Substitutions in a minibinder against a bacterial Tc1-like transposase domain

The surface covered by the binder was a largely hydrophobic stretch of β-strands and flanking loops on a bacterial Tc1-like transposase DDE domain-containing protein. The binder was a 68-residue chain with three helices. All structures and outcomes described here were computed, and none was tested by experiment.

Target sequence: MATACVKNQDNLRVRLMLQDEARFGRMSDPRACWAPSPHRPVVNLALVREFRYEYAAVSPWDGDIDHMTREKMNTESMSCFLKQVSKAHPDEFTVMIVDGASSHKGKELEIPKNISLVFLPPYSPELNPAEQIWNILRRDYFANRVFDSLDAAIGQVGRGITLMAKNKEAVKNLTNWHWTSVETY

Starting binder: MELTEKEKKVIDRFMNVAKPLIDSGIITPEQLVNSFEEQEDKYPEESKEFAKERKKRAKELLEEYRKQ

Modelled complex:
């Protein structure tokens, strides 16, 4: 008996994703340090200057979340993230809605064959439902905390997203906006 | 090489995802075409024909919206 070689040449299923990045550091709420007040304590700016970037893409139709922590927000980081997403969804063609920031349009950007980007107007976070992921992370997992290290802060980001991803129905409801809810094949 | 029927169907489905974005005012049909033009040289060689057809279909969609 010979086993037939099955080639997976084409992907008929289309997946919608909403992609965004956010910056996280050891300070959970720098706005409290930012507001003018004669009675506010002085914040150590060295603590505020250490950051990492979380890349996330939410699939509004099934509530799936893909995410990756990067040291920099640049074209190389975006290419690495896209490669991870491509490998996570190899039998689907992904339409990924992204911010029109210059790092997503760099000449050296590498886009996998199963991903197409659609650029939102630049600096339009109100148009991107993925911003809700960051709002929940900061509210529920970061609020009123100062972390002992950058690694501890990033560990909390990862724990928060992992817990959110376990509740796919809640993620779907969070990102179920008028224009994201139209399913197609 | 010509595109397979599966690849053509994927492009059709992509355009159906794009239409709600355009109808809701999130992007314009021109912005969709520009997105594909900016991406074309970022794909591997085996995907160049697919990328070209996707751009062609986006331009056809743009013309459909201009007739409205």
């Amino acid at each position: 008996m010979a086993t037939a070689c099955v080639k997976n040449q084409d992907n008929l299923r289309v997946r919608l994703m909403l992609q965004d990045e956010a910056r996280f550091g050891r300070m959970s709420d720098p706005r409290a340090c930012w507001a003018p007040s004669p009675h506010r304590p002085v914040v150590n700016l060295a603590l505020v200057r250490e950051f990492r970037y979380e890349y996330a893409a939410v699939s509004p139709w099934d509530g799936d979340i893909d995410h990756m922590t990067r040291e920099k927000m640049n074209t190389e980081s975006m290419s690495c993230f896209l490669k991870q997403v491509s490998k996570a969804h190899p039998d689907e063609f992904t339409v990924m809605i992204v911010d029109g920031a210059s790092s997503h349009k760099g000449k050296e950007l590498e886009i996998p064959k199963n991903i197409s980007l659609v650029f939102l107007p630049p600096y339009s976070p109100e148009l991107n439902p993925a911003e809700q992921i960051w709002n929940i992370l900061r509210r529920d997992y970061f609020a009123n905390r100062v972390f002992d290290s950058l690694d501890a802060a990033i560990g909390q980001v990862g724990r928060g997203i992992t817990l959110m991803a376990k509740n796919k129905e809640a993620v779907k409801n969070l990102t179920n906006w008028h224009w994201t809810s139209v399913e197609t094949y | 090489m010509e595109l397979t029927e599966k690849e053509k169907k994927v492009i059709d489905r992509f355009m159906n995802v794009a239409k709600p974005l355009i109808d809701s005012g999130i992007i314009t049909p021109e912005q969709l075409v520009n997105s594909f033009e900016e991406q074309e040289d970022k794909y591997p060689e085996e995907s160049k024909e697919f990328a070209k057809e996707r751009k062609k279909r986006a331009k056809e969609l743009l013309e459909e919206y201009r007739k409205q």

In the starting model, the binder's first helix lay across target L12, V14, F93 and V95 and reached toward W179 and V182. The second followed the target segment from K105 to F119, and the third met F93 and S116. Each mutant was made from the current lead, initially the starting binder, and compared with it. Substitutions always refer to binder residues.

1. E38D shortened a second-helix glutamate that formed a salt bridge with target K105. Predicted affinity stayed about where it was, and the substitution was not kept. The aspartate only grazed target K105 and F119, which suggested that the salt bridge contributed little, as is common for ion pairs exposed to water.

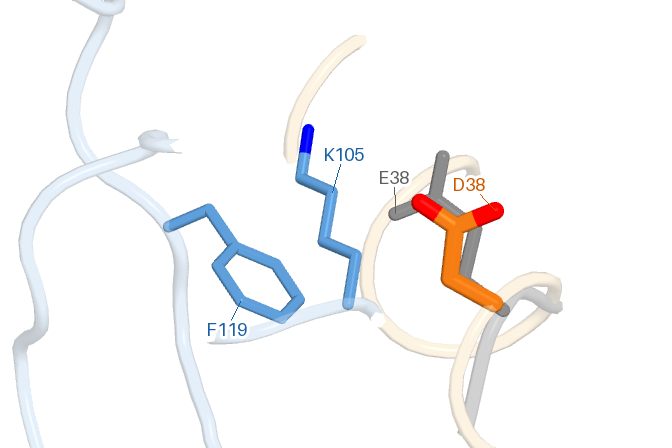
E38D beside target K105 and F119, with the old side chain in gray, the new one in orange and target residues in blue. In every panel, a dashed line is a polar contact in that particular model; the description keeps to bonds found in a majority of the models.

2. S24R replaced a serine at the end of the first helix that brushed target H178 and W179. The computed verdict was reduced binding, and the mutant was set aside. The arginine made only glancing contact with target W179 and V182, while binder F14 lost touch with target S116. A long, charged side chain probably suited this mostly nonpolar patch poorly.

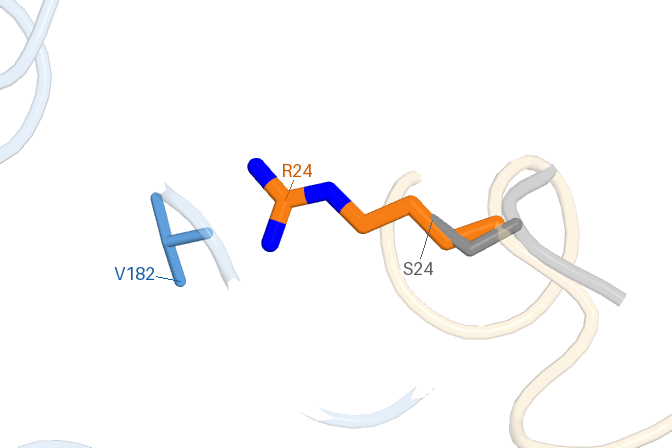
S24R near target V182, with the old binder laid onto the new pose.

3. P20L exchanged a first-helix proline that rested against target V182. Relative to the current lead, the modelled interaction was neither stronger nor weaker, so proline stayed. Leucine reached target W179 as well as V182, but the added hydrophobic contact brought no evident benefit.

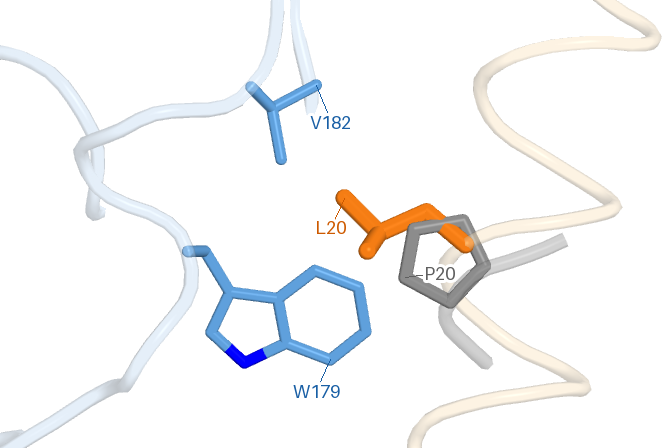
P20L with target W179 and V182.

4. N16E altered a first-helix asparagine that had no consistent contact with the target. The mutant was predicted to bind about as tightly and was not retained. Glutamate also stayed clear of the target, so its charge was presumably accommodated by solvent.

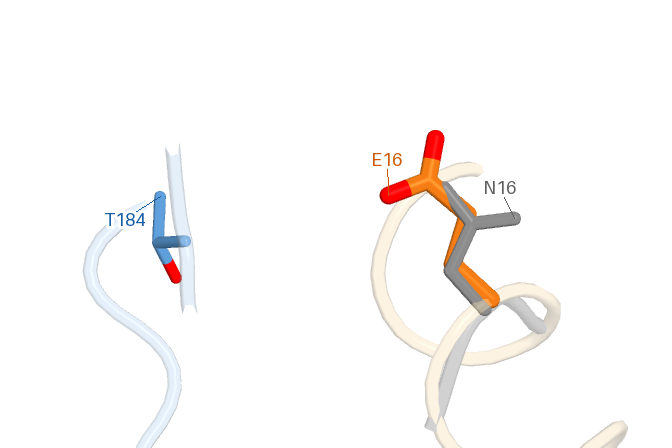
N16E and target T184.

5. R13W replaced a first-helix arginine that hydrogen-bonded to the backbone of target L12 and lay against L12, V14 and Y185. Expected affinity fell sharply, and arginine was kept. The mutant could not be placed reliably on the target, leaving no new contacts to interpret. A bulky, rigid ring was probably a poor stand-in for a flexible chain with a polar tip.

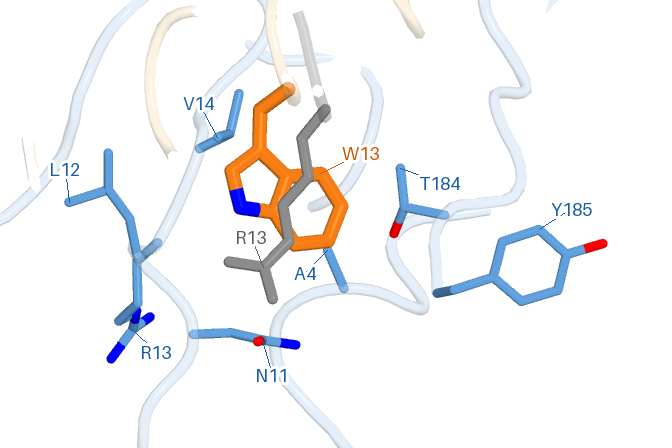
R13W among target residues including N11, L12, V14 and Y185.

6. D12E lengthened a first-helix aspartate that made no lasting contact with the target. The predicted result was improved binding, and this mutant became the current lead. Glutamate made no such contact either, so the interface did not explain the gain. Its greater helix propensity may have steadied the helix that carried binder R13 and F14.

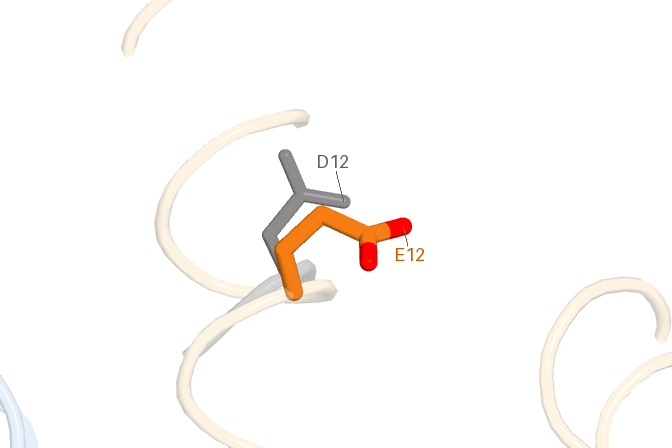
D12E, with no target residue close enough to be drawn.

7. K42Q/R54T changed a second-helix lysine and a third-helix arginine. K42 touched target K105, L109 and I111 and shared a backbone hydrogen bond with I111, while R54 hydrogen-bonded to target S116. Compared with the current lead, the computed interaction was weaker, and neither substitution was kept. Q42 preserved the backbone bond and lay against target K107, L109 and I111, but T54 no longer reached the target. Binder Y43 also lost target P112 and K113, although binder E38 regained its salt bridge to K105. Either substitution could have been responsible.

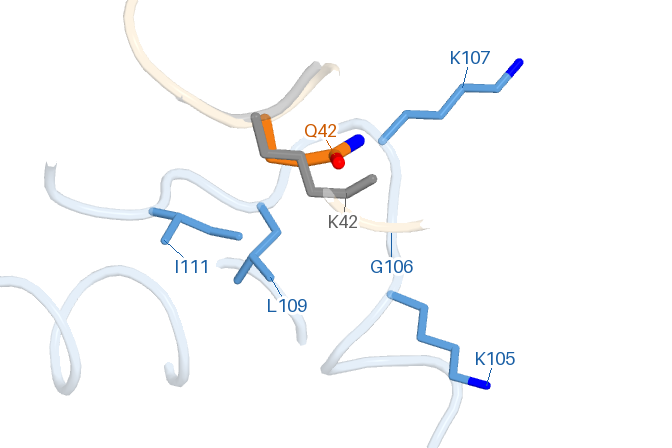
K42Q beside the target segment containing K105, G106, K107, L109 and I111.

8. K42F replaced the same lysine, which lay along target K105, L109 and I111. The binder was predicted to hold the target far less tightly, and the mutant was discarded. Phenylalanine kept the backbone bond to target I111 and touched G106, K107, L109 and I111, so the contacts offered no clear explanation. Both replacements at this position had removed a positive charge, which may have mattered, and the rigid ring may also have fitted the loop poorly.

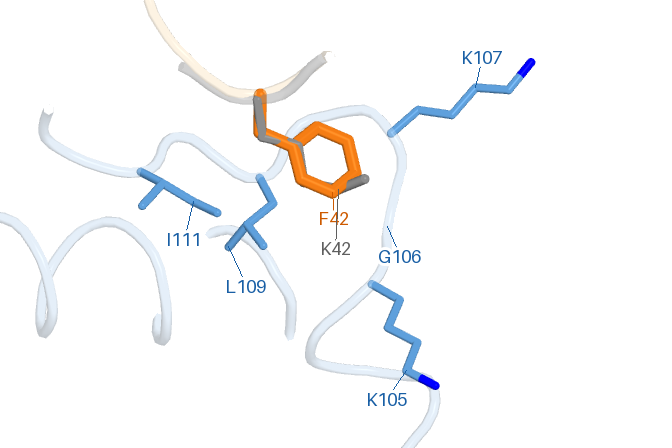
K42F with target K105, G106, K107, L109 and I111.

9. Q31D/S47A changed a second-helix glutamine that skimmed target P121 and a third-helix serine that skimmed target K113. Affinity was predicted to increase, and the double mutant became the current lead. D31 had no regular target contact, whereas A47 settled against target K113. Alanine favors helices and may have suited the aliphatic part of that lysine, but the two substitutions were not tested separately.

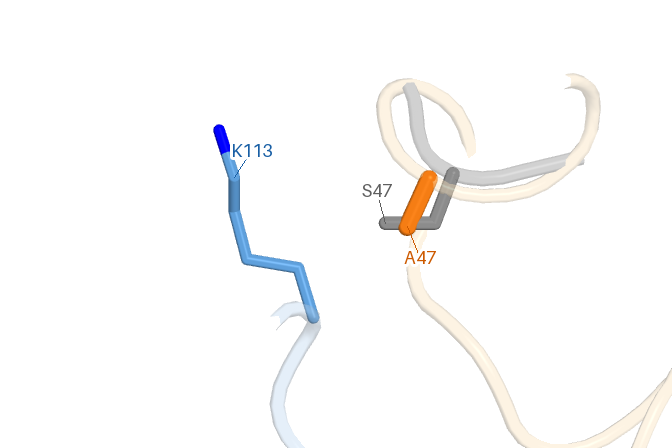
S47A next to target K113.

10. F14M/S24I/Y43F changed three positions. F14, in the first helix, contacted target V95, S116 and V118, and S24 brushed target H178 and W179. Y43, in the loop after the second helix, lay against target I111, P112 and K113 and hydrogen-bonded to the backbone of I115. The modelled verdict was essentially unchanged binding, and the current lead stood. M14 met target V14, F93 and V95, I24 made fuller contact with H178 and W179, and F43 kept the ring contacts but, lacking a hydroxyl, lost the hydrogen bond. Elsewhere, binder R13 gained a salt bridge to target D10, and binder R54 lost contact with target S116. Gains and losses may have cancelled, or each may have been small.

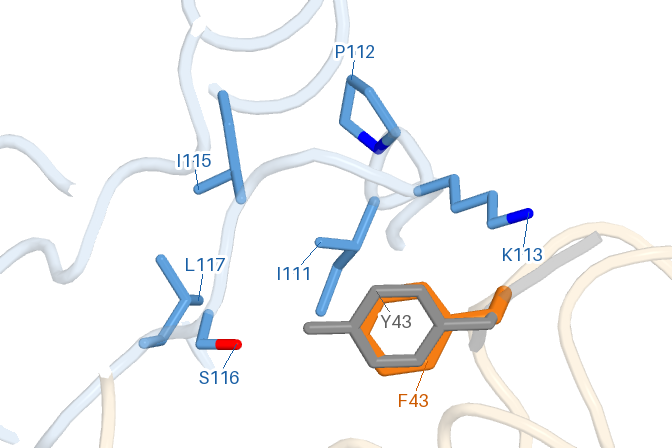
Y43F with target I111, P112, K113, I115, S116 and L117.

11. V17Y/K42Q replaced a first-helix valine that touched target W61 and V95, along with the lysine that now touched target K107, L109 and I111. Against the current lead, the predicted interaction was much weaker, and both substitutions were dropped. Y17 contacted target L16, W61 and V182 but not V95, and binder F14 lost target S116. Q42 retained the bond to target I111 and added one to the backbone of G106. Tyrosine may have been too large for the valine's site, but K42Q had already appeared in a weaker mutant, so the loss could not be apportioned.

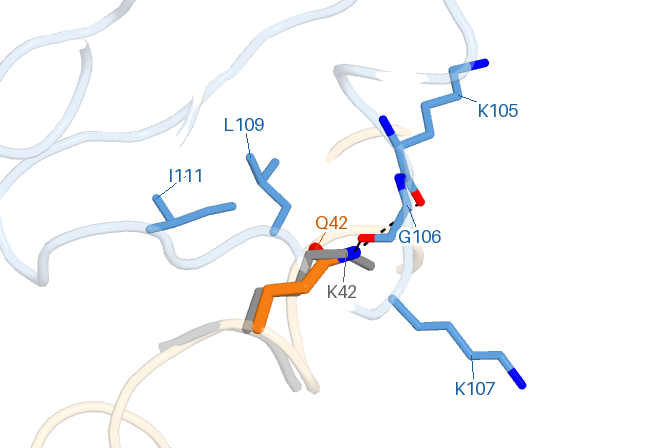
K42Q with target K105, G106, K107, L109 and I111.

12. R13Y/S35W changed the arginine, now lying against target V14 and Y185, and a second-helix serine that touched target F119 and hydrogen-bonded to its backbone. In the model, the mutant appeared to bind far less tightly, and it was rejected. No trustworthy arrangement of the complex emerged. Position 13 had again received a ring, and tryptophan probably crowded the strand that the small serine had approached closely. Either might have sufficed.

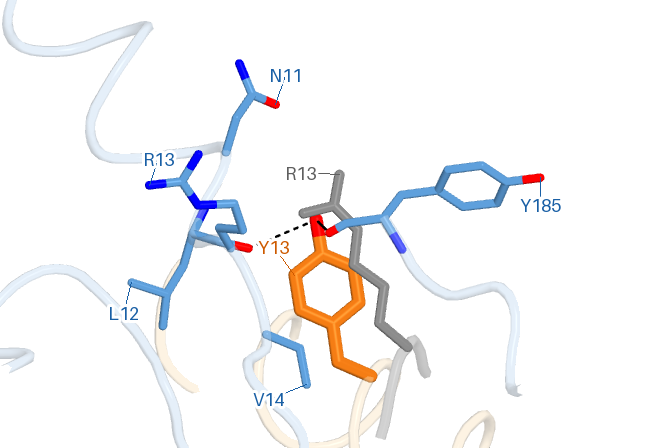
R13Y among target N11, L12, R13, V14 and Y185.

13. R13F replaced only the arginine that lay against target V14 and Y185. Computed affinity dropped steeply, and arginine again remained. Phenylalanine kept contact with target V14 but met W61 and V95 in place of Y185. Farther away, binder S35 lost its hydrogen bond to target F119, binder E38 lost F119 and binder R54 lost S116, while binder Y43 gained a hydrogen bond to S116. The ring seemed to have sought hydrophobic neighbors and shifted the whole binder, consistent with the poor showing of every aromatic residue tried here.

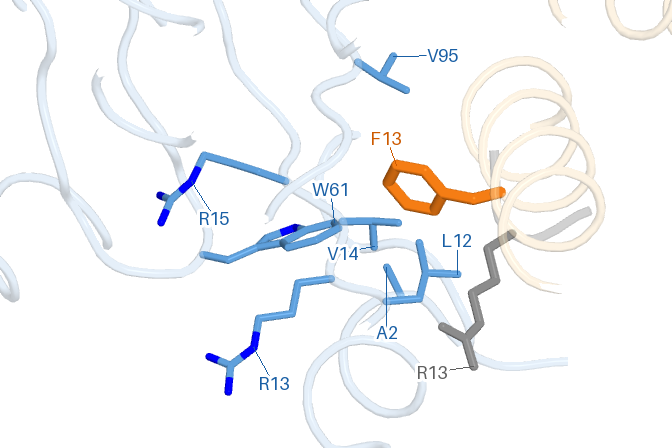
R13F with target residues including L12, V14, W61 and V95.

14. S35R/E38R replaced the serine bonded to the backbone of target F119 and the glutamate that contacted target K105 and F119. The prediction was greatly reduced binding, and the mutant was not pursued. Its position on the target was too uncertain to assign contacts. Arginine, like tryptophan, may have been too large at position 35, and R38 may have been repelled by target K105, but neither effect was isolated.

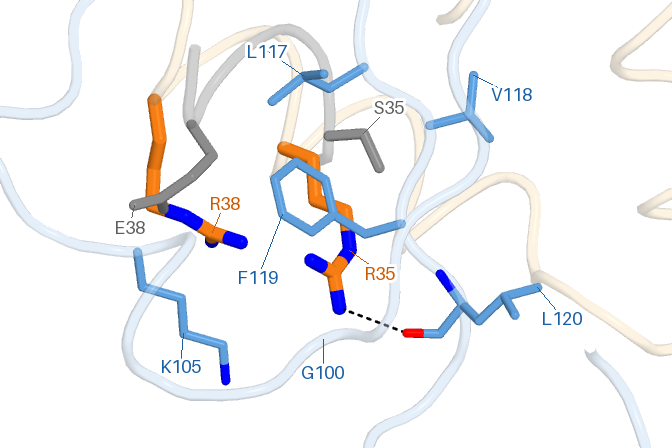
S35R/E38R near target K105, L117, V118, F119 and L120.

15. I26G/I27N changed two isoleucines in the loop between the first and second helices, which touched target W179 and L120, respectively. Relative to the current lead, the interaction was expected to be far weaker, and both isoleucines stayed. The model found no dependable placement for the mutant. The pair of substitutions probably stripped away hydrophobic cover for this patch, and glycine may also have loosened the loop.

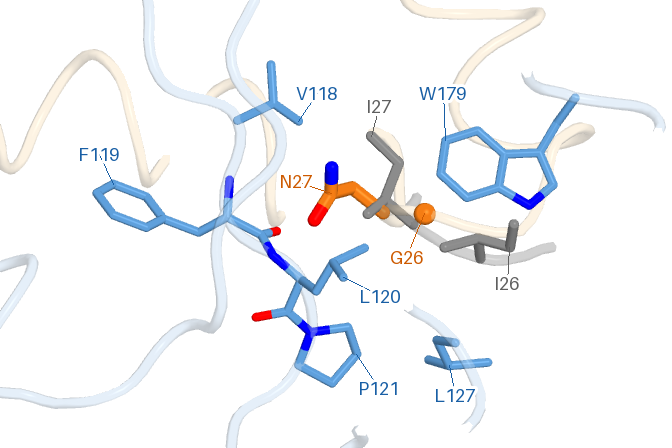
I26G/I27N near target V118, L120, P121 and W179, with the mutant laid onto the earlier design's pose.

16. M1Q/P20L/F36Q changed the terminal methionine, which had no stable target contact, the proline against target V182, and a second-helix phenylalanine that grazed target L117. The binder was predicted to hold the target more tightly, and this mutant became the current lead. Q1 stayed free, L20 contacted target V182, and Q36 hydrogen-bonded to target S116. Binder Q39 also gained a bond to S116, while binder R54 gave up its own and met target F93. Binder Y43 added contact with target I115, and binder F14 and K42 lost target S116 and K107, respectively. Since P20L alone had been neutral in an earlier lead, the new bonds around S116 were a plausible cause, though F36Q was never tested by itself.

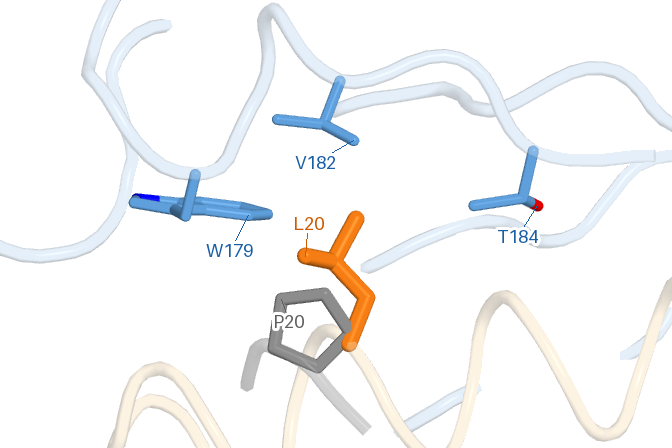
P20L with target W179, V182 and T184.

This last mutant was the best design overall, carrying M1Q/D12E/P20L/Q31D/F36Q/S47A. Its interface was modelled with confidence, and its predicted binding was far better than that of the starting binder.

Final binder: QELTEKEKKVIERFMNVAKLLIDSGIITPEDLVNSQEEQEDKYPEEAKEFAKERKKRAKELLEEYRKQ

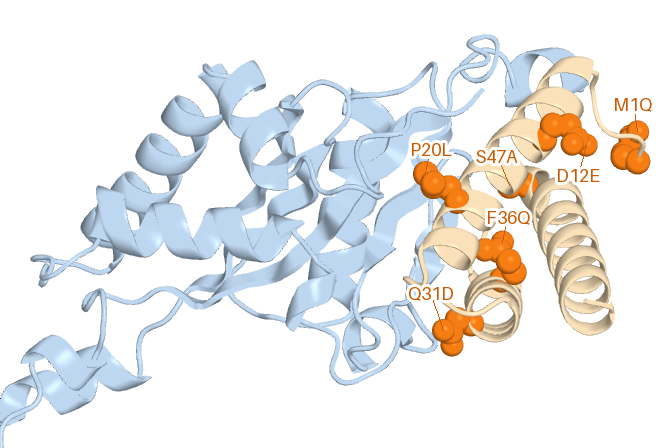
The final complex, with the target in pale blue, the binder in pale orange and side chains that differ from the start as orange spheres.

Taken together, the predictions favored hydrophobic cover of the target's nonpolar surface, with polar groups positioned to meet its exposed backbone. Binder V10, F14, V17 and F50 covered target F93 and V95, while binder L20, L21, I26 and I27 covered target I97, V118, W179 and V182. Binder S35, Q39, K42 and Y43 hydrogen-bonded to the backbone of target F119, L117, I111 and I115, respectively, and binder Q36 and Q39 engaged target S116. The clearest single-position preferences were for arginine over aromatic residues at binder position 13 and for lysine over phenylalanine at 42. Evidence from combined substitutions pointed, less firmly, to a small polar residue at 35, a compact hydrophobic one at 17 and aliphatic side chains at 26 and 27. Helix-favoring E12 and A47 accompanied predicted gains, whereas positions 16 and 20, and the length of the acid at 38, seemed to matter little. The changes the predictions most discouraged were rings at 13 and 42, arginine at 24, bulk at 17 or 35, and loss of the hydrophobic pair at 26 and 27.